# Design review of a nanobody against an NlpC/P60 domain-containing protein

Target, an NlpC/P60 domain-containing protein from Solirubrobacterales: MRARRRLIRALSLSAVLAALTAPFSGVAGASTKPSSASSGGAGLGAPLAVRVTTRPSARVPAVASARTAASSAETPSTPTAHPTVPGLTAKVLHGVAYAPANAPIQVQEAIWAGNAIRLKPYVYGGGHRTWNDVGYDCSGAVSYVLHTAGLLSVSHDSRDFLTWAASGAGQWLTVYANAGHAFIEIAGIRLDTSAEGDPHPVPGSGPRWRPPLRDTRGYVARHPAGF

Starting nanobody (VHH): EVQLVESGGGLVQAGGSLRLSCAASGFTVSDNLMGWYRQAPGKQRVVVASIMSNGKAYYSNSVKGRFTISRDNAKNTVYLQMNSLKPEDTAVYYCAKFGKRRVGGRVVPSLYWGQGTQVTVSS

The two are predicted to dock like this:
Amino acid sequence: MRARRRLIRALSLSAVLAALTAPFSGVAGASTKPSSASSGGAGLGAPLAVRVTTRPSARVPAVASARTAASSAETPSTPTAHPTVPGLTAKVLHGVAYAPANAPIQVQEAIWAGNAIRLKPYVYGGGHRTWNDVGYDCSGAVSYVLHTAGLLSVSHDSRDFLTWAASGAGQWLTVYANAGHAFIEIAGIRLDTSAEGDPHPVPGSGPRWRPPLRDTRGYVARHPAGF
Amino acid sequence: EVQLVESGGGLVQAGGSLRLSCAASGFTVSDNLMGWYRQAPGKQRVVVASIMSNGKAYYSNSVKGRFTISRDNAKNTVYLQMNSLKPEDTAVYYCAKFGKRRVGGRVVPSLYWGQGTQVTVSS
């Protein structure tokens, strides 16, 4: 299977510094559904690096925040917290998703929720103990946007999503999950902590709106009933 | 054939109330995701409320706490109770039924709209 080979490009080691605490494993084990799967949100089994100490290096790139502010240099007199685009398909501009004006409100709320976390870092276990967190892992980001939209009441890890809700792709929202990863497609755009398949990935990991849809082979598709 | 007929619009002073109705035929409202949309002059049509088949309702932030979507299954009708109306609520209000179609191997969303009912809130 060719696809597996690409997954192994693992590495991008050149990735980000901030991911230092990373994970040893797994990485990449991506030859198949990687077992690094476990990194997929088991907030509970995390090895304890108490060292954690960390400061939540979530010190987000203030820059990113600043960019948002800078981009609205036209001052906050324009409340664009809920941007929209005509029609039934979402659009991403400069990393911000614009919800379809004709989509159901739950779909719009899920998209705007993804905007709220789009610059957060990847944190193993993030988003599973508290909804508003300093960082998110793959399934924590998916859980956050579904919860904010009123479509999920309890955080799920990637394995929980395998049997969640209705089977198959939805017309508006589809969670794709396997034992090691989860991401969500909403109205034609993808929120994903992995840059897999992106043509020019921005450095760093964590939930981002990633315009090209990725290959979904090897994932189970689930969707909220009616969506 | 799916039909949606909105009624109940009109002119009302700020602070007032209106109740919109959407009579549906050709399908059962309680089996479907239904919504209310509005279009102000010169603006795009936007969602204000939706109700799922299980009865759960969702609202845009601009109307939360003031508007209530509901339905009467015996009459196959969806309602929008609008309280504490403001001039910025002035718009044509449309009832919508969400559906899906298969196009090739894909499932895509579809929408059915009514003709709309005008709501005008004077200051």

In the starting complex, the binder's framework, CDR1 and CDR2 covered target residues N102 to Q106, where a loop runs into a helix, along with nearby G150 and F227. CDR3 lay against target loop residues L88, N102, P104, Q171 and W172. Numbering is sequential along each chain and follows no antibody scheme. All structures and binding outcomes here came from computation, not experiment.

Each candidate was made from the best design so far, called the baseline, and compared with it.

## 1. K56R and F98P

With K56R in CDR2 and F98P in CDR3, predicted binding was stronger, and this candidate became the baseline. K56 had hydrogen-bonded to the backbone of target G150, which R56 only grazed. F98 had rested on target P104, whereas P98 just reached target Q171 and G226. Binder K100 also left target Q171. These thinner contacts did not explain the gain, and neither edit was tested alone.

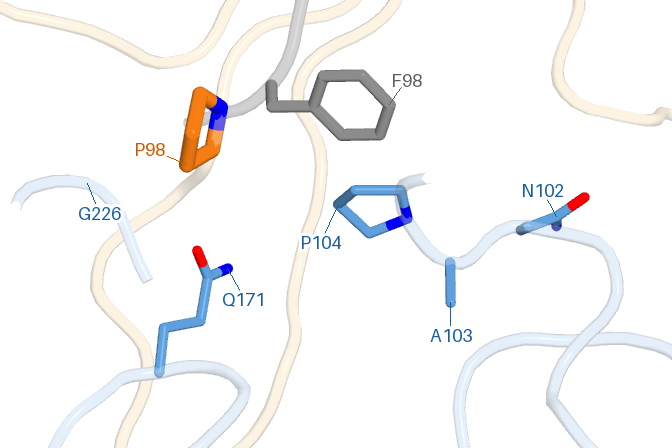
F98P, with the old side chain in gray, the new one in orange, and target residues including P104, Q171 and G226 in blue. Dashes in these pictures mark polar contacts in a single prediction; the text goes by what most predictions agree on, which may be fewer bonds.

## 2. R106L and S110Q

The CDR3 edits R106L and S110Q were predicted to be severely damaging. In the baseline, R106 formed a salt bridge with target E185, and S110 hydrogen-bonded to target Q171 through both backbone and side chain. The candidate could not be placed reliably on the target. Leucine cannot pair with a negative charge, but either edit could have been responsible.

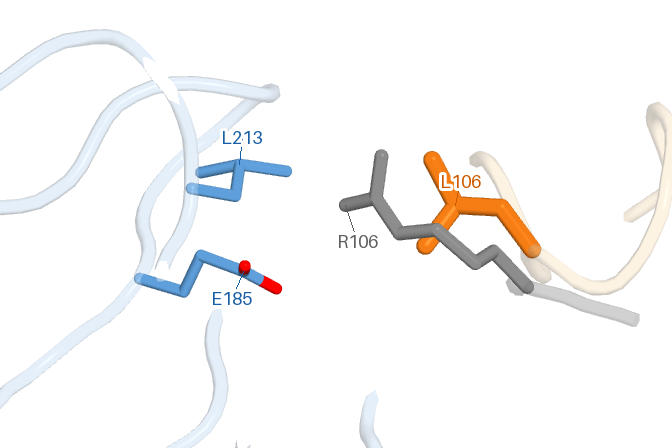
R106L laid onto the baseline's pose, near target E185 and L213.

## 3. R106L and P109M

Pairing R106L with P109M also made predicted affinity fall sharply. No dependable binding arrangement emerged. Besides removing the charge that paired with target E185, the candidate replaced a rigid proline, seated against target W172, with a longer, flexible side chain.

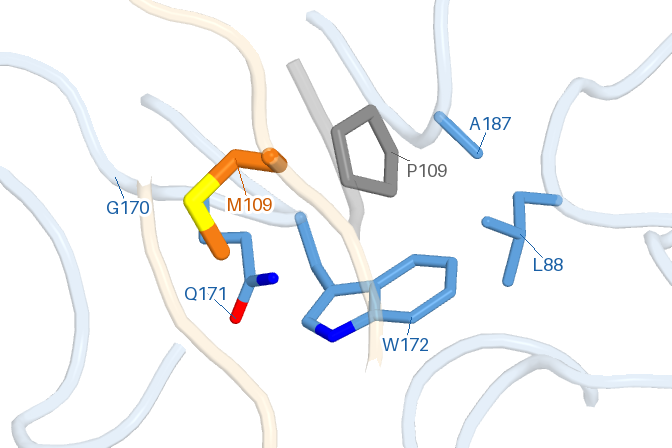
P109M superimposed on the baseline's pose, among target L88, Q171, W172 and A187.

## 4. P109F

On its own, P109F underperformed by a wide margin in silico. The pose was again uncertain, so the new contacts were unknown. Proline's compact ring may have suited the space beside target W172, or its restricted backbone may have shaped CDR3. Neither phenylalanine nor methionine would offer those properties.

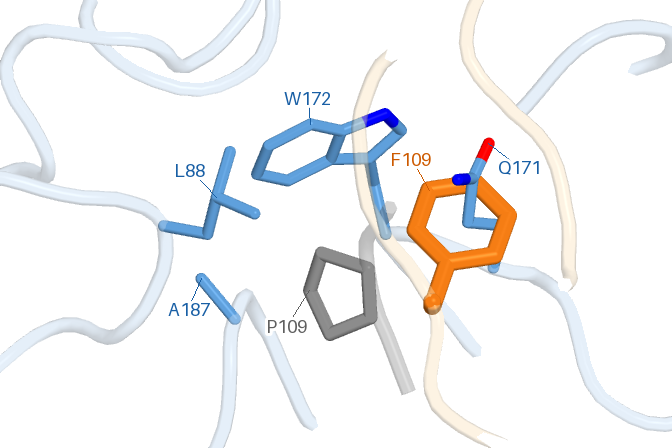
P109F overlaid on the baseline's pose, beside target L88, W172 and A187.

## 5. G99T and V108Y

Together, G99T and V108Y in CDR3 were computed to be unfavorable. The backbone hydrogen bond from G99 to target Q171 gave way to a faint contact, and Y108 remained as peripheral as valine had been. Binder V107 lost its packing against Q171, although binder P109 gained contact with target L88. A branched threonine may have disturbed the loop, but its effect was not isolated.

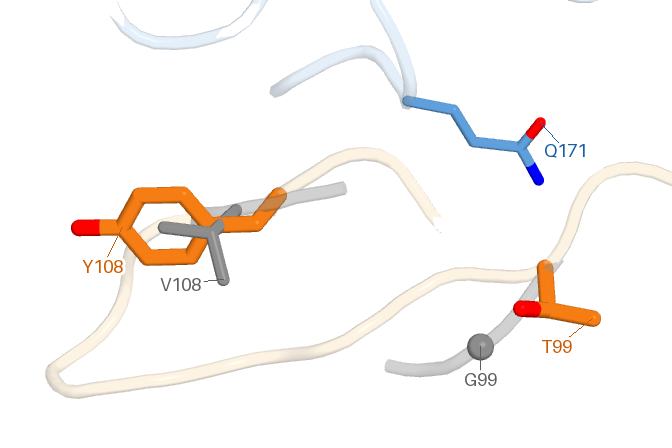
G99T and V108Y, shown with target Q171.

## 6. Y58F

Predicted affinity rose with Y58F in CDR2, and the edit was carried forward. Tyrosine had lain against target I105 and Q106 and hydrogen-bonded to the backbone of target G150. Phenylalanine made packing contacts with all three. The hydroxyl was apparently dispensable, perhaps because its bond did not repay the cost of leaving water.

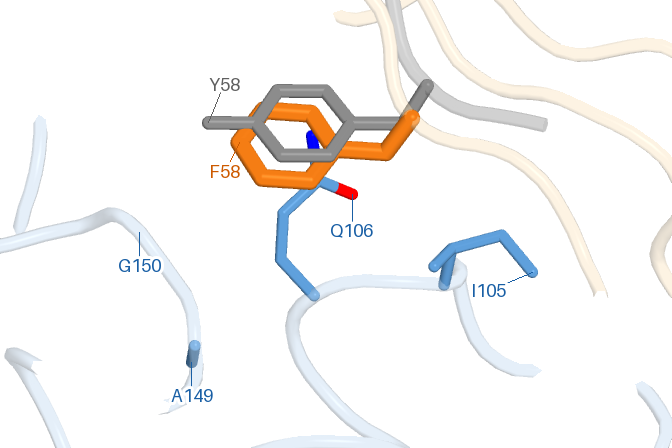
Y58F beside target I105, Q106, A149 and G150.

## 7. L33I, F58R and G99A

The candidate combining L33I, F58R and G99A, one edit in each CDR, outperformed the baseline in silico and replaced it. I33 kept leucine's contacts with target P104 and F227 and added a backbone-to-backbone hydrogen bond with target G226. R58 still lay along target I105 and Q106 but now formed a salt bridge with target E109. A99 preserved the backbone bond to target Q171. Nearby, binder S50 gained packing against target P104 and I105, as did binder M52 against target Q106.

Arginine plausibly suited this helix because its hydrocarbon stem could cover the surface while its charged tip reached the glutamate. This candidate alone could not divide the credit among its edits.

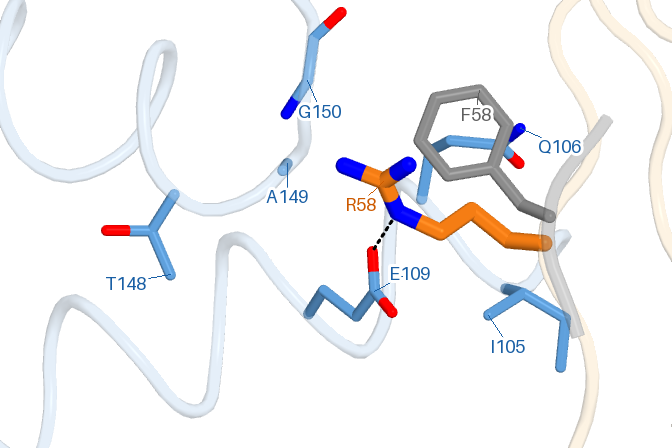
F58R with target I105, Q106, E109 and G150.

## 8. D31S

D31S in CDR1 was predicted to be tolerated, with no clear gain, so the baseline kept D31. Both residues made only glancing contact with target G226, suggesting that the negative charge mattered little there.

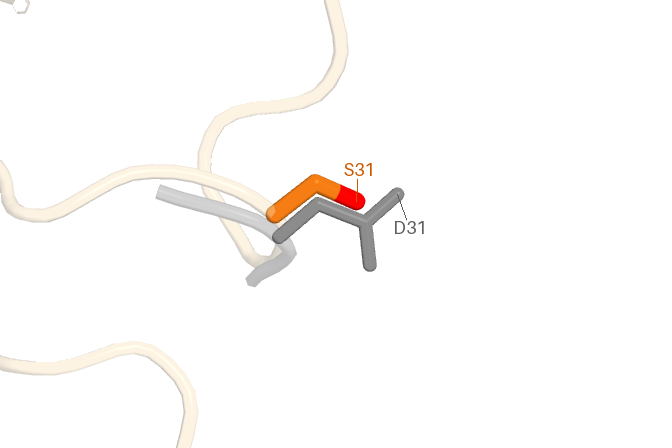
D31S, with no target residue close enough to be drawn.

## 9. R101Y and R106F

Predicted binding was weaker after the CDR3 edits R101Y and R106F. R101 had only skimmed target Q171, and Y101 found no lasting partner. F106 touched target V60 but gave up arginine's salt bridge to target E185 and hydrogen bond to the backbone of target L213.

Elsewhere, binder I33 lost its bond to target G226, and binder P109 left target L88. New hydrogen bonds joined binder N61 to target H82 and binder S110 to target Q171. Losing R106 seemed the likelier cause, given how little contact R101 had made.

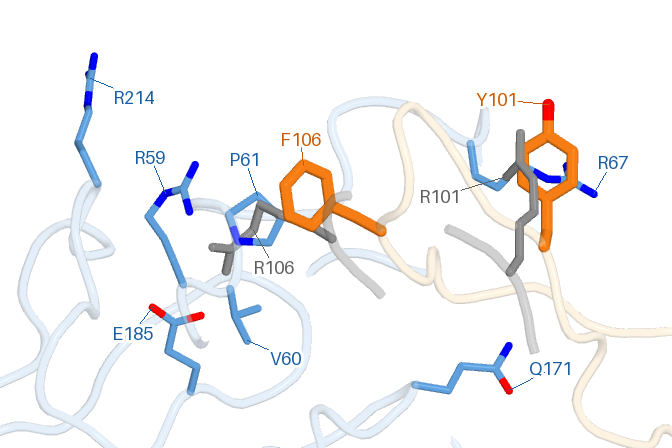
R106F and R101Y, with target residues including V60, Q171 and E185.

## 10. R58Y and V107L

R58Y with V107L was computed to be highly unfavorable. Tyrosine recovered its bond to the backbone of target G150 but forfeited the salt bridge with target E109. V107 had sat against target Q171, whereas L107 only brushed target A169 to Q171.

Binder I33 and S50 both came away from target P104, and the I33 hydrogen bond to target G226 became simple packing. New contacts from binder Q44 to target A101 and from binder S50 to target Q106 evidently did not compensate.

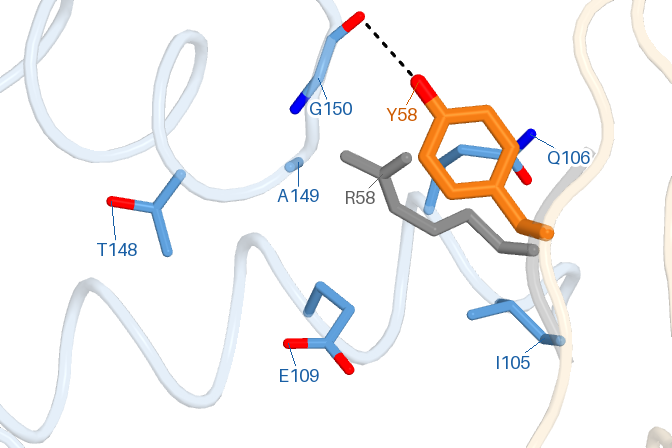
R58Y, one of the two edits, near target I105, Q106, E109 and G150.

## 11. R58Y

R58Y alone caused a large fall in predicted affinity. Tyrosine kept the packing against target I105 and Q106 and bonded to the backbone of target G150. However, the salt bridge to target E109 disappeared, as did the contact between binder S50 and target P104. This isolated position 58 and suggested that the charge pair was worth much more than the neutral hydrogen bond.

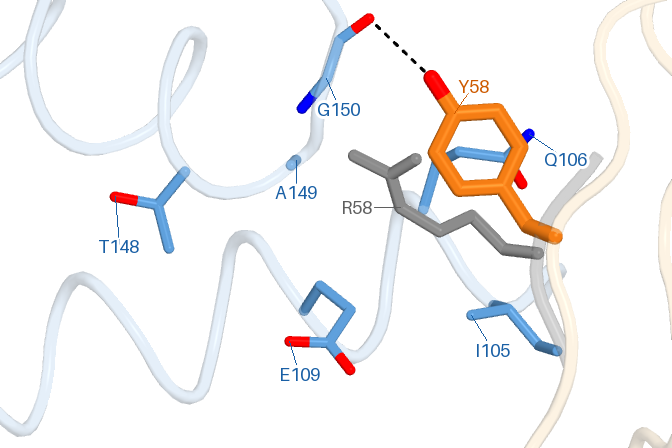
The single edit R58Y, with target I105, Q106, E109 and G150.

## 12. I33L, R106S and S110D

This candidate, carrying I33L, R106S and S110D, underperformed in silico. L33 still met target P104 and F227 but lacked the backbone bond to target G226. The short S106 reached neither target E185 nor L213, while D110, like serine, stayed at the fringe of target L88 and Q171. Binder S50 and P109 lost packing against target P104 and L88, respectively. The losses at positions 33 and 106 were both plausible causes.

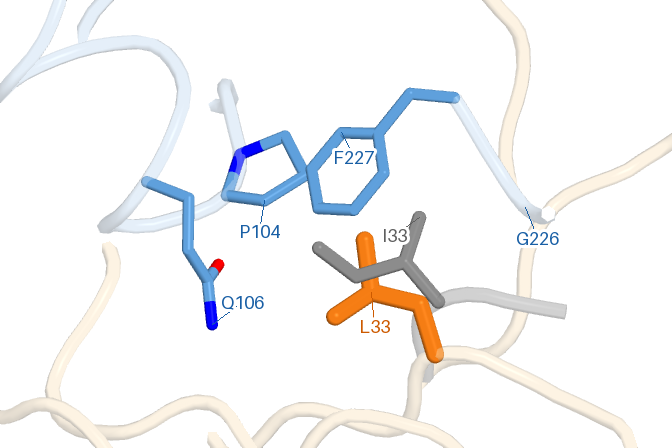
I33L beside target P104, G226 and F227.

## 13. I33M

The single edit I33M was predicted to be damaging. Like leucine, methionine contacted target P104 and F227 without the backbone bond to target G226. Binder V47 gained contact with P104 as binder S50 lost it, and binder P109 parted from target L88. Isoleucine branches close to the backbone and may have positioned the main chain for that bond, which hydrophobicity alone would not do.

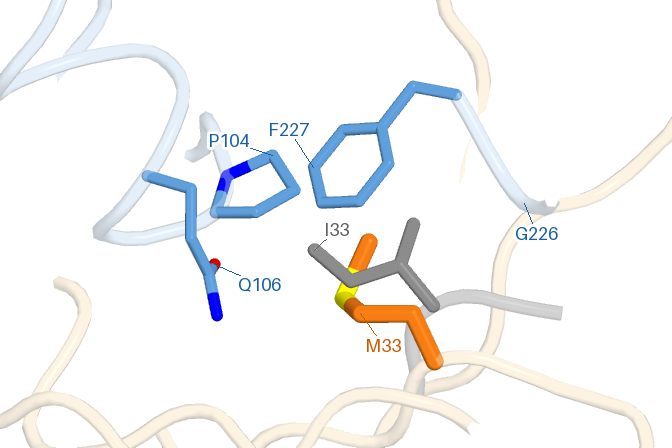
I33M with target P104, Q106, G226 and F227.

## 14. D31Q

Predicted binding was essentially unchanged by D31Q, and the edit was not kept. Glutamine, like aspartate and serine, scarcely reached target G226, consistent with a position at the rim of the interface.

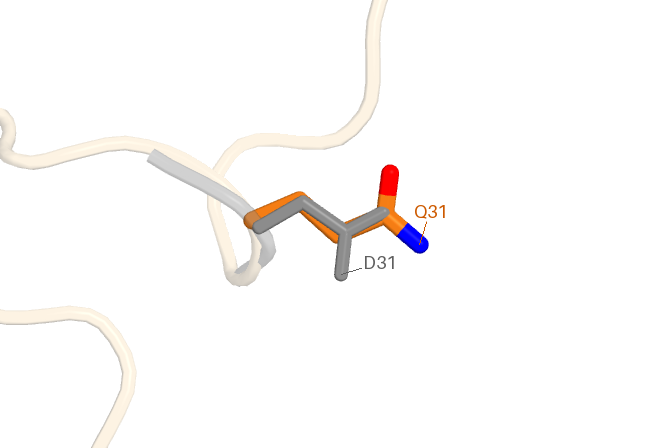
D31Q, with no target residue near enough to appear.

## 15. R58Y and R106N

Predicted binding was far weaker with R58Y and R106N. The salt bridges to target E109 and E185 both vanished, and the binder shifted on the target. Y58 lay against target I105, Q106, A149 and G150, bonding to the G150 backbone, while N106 had no stable partner. Binder I33 and S50 rearranged as in candidate 10. Since R58Y alone had been very costly, the share due to R106N remained unclear.

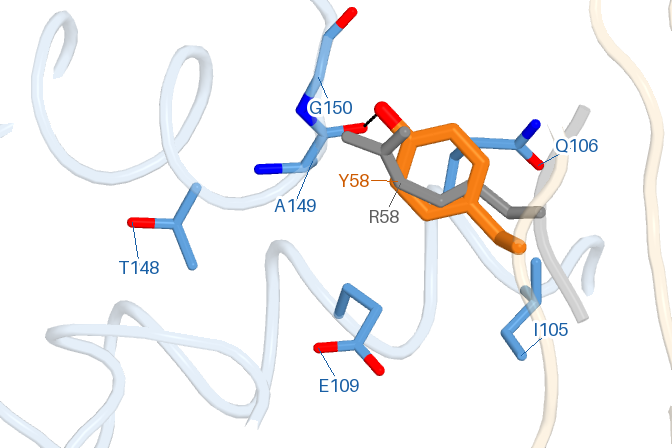
R58Y among target I105, Q106, E109, A149 and G150.

## The final design

Candidate 7 was the best overall, with far stronger predicted binding than the starting nanobody. It differed from the start by L33I, K56R, Y58R, F98P and G99A.

Final sequence: EVQLVESGGGLVQAGGSLRLSCAASGFTVSDNIMGWYRQAPGKQRVVVASIMSNGRARYSNSVKGRFTISRDNAKNTVYLQMNSLKPEDTAVYYCAKPAKRRVGGRVVPSLYWGQGTQVTVSS

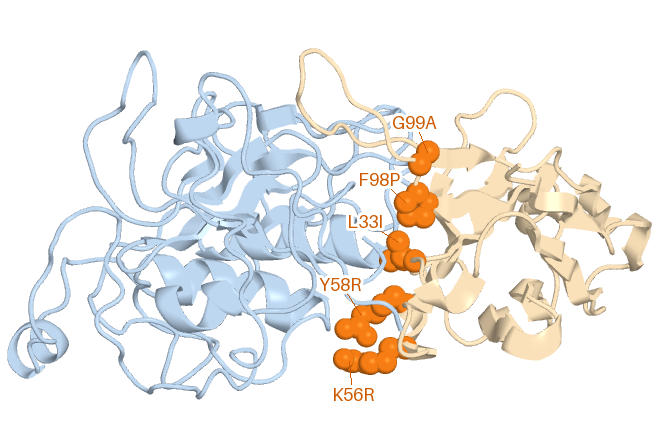
The whole final complex, with the target in pale blue, the binder in pale orange, and side chains that differ from the start as orange spheres.

## What this target wants from a binder

The predictions favored a nonpolar contact over target P104, I105 and F227, supported by two salt bridges. The clearest preference was for arginine at binder position 58, lying along the helix and pairing with target E109. Arginine at binder position 106, facing target E185 and the L213 backbone, also appeared valuable: every candidate lacking it underperformed in silico, although it was never edited alone.

At binder position 33, the predictions favored isoleucine against target P104 and F227, with a backbone bond to target G226. In CDR3 they favored proline at 109, beside target L88, W172 and A187. Small residues at binder position 99, glycine or alanine, preserved the backbone bond to target Q171. Binder R56 and P98 were predicted to be advantageous as a pair, for unclear reasons, while position 31 accepted both polar replacements tried.

The predictions argued against removing either salt-bridging arginine, putting a large side chain at binder position 109, or treating hydrophobic residues at position 33 as interchangeable. Extra bulk at binder positions 99, 107 and 108 also deserved caution, though it was only tried alongside other edits.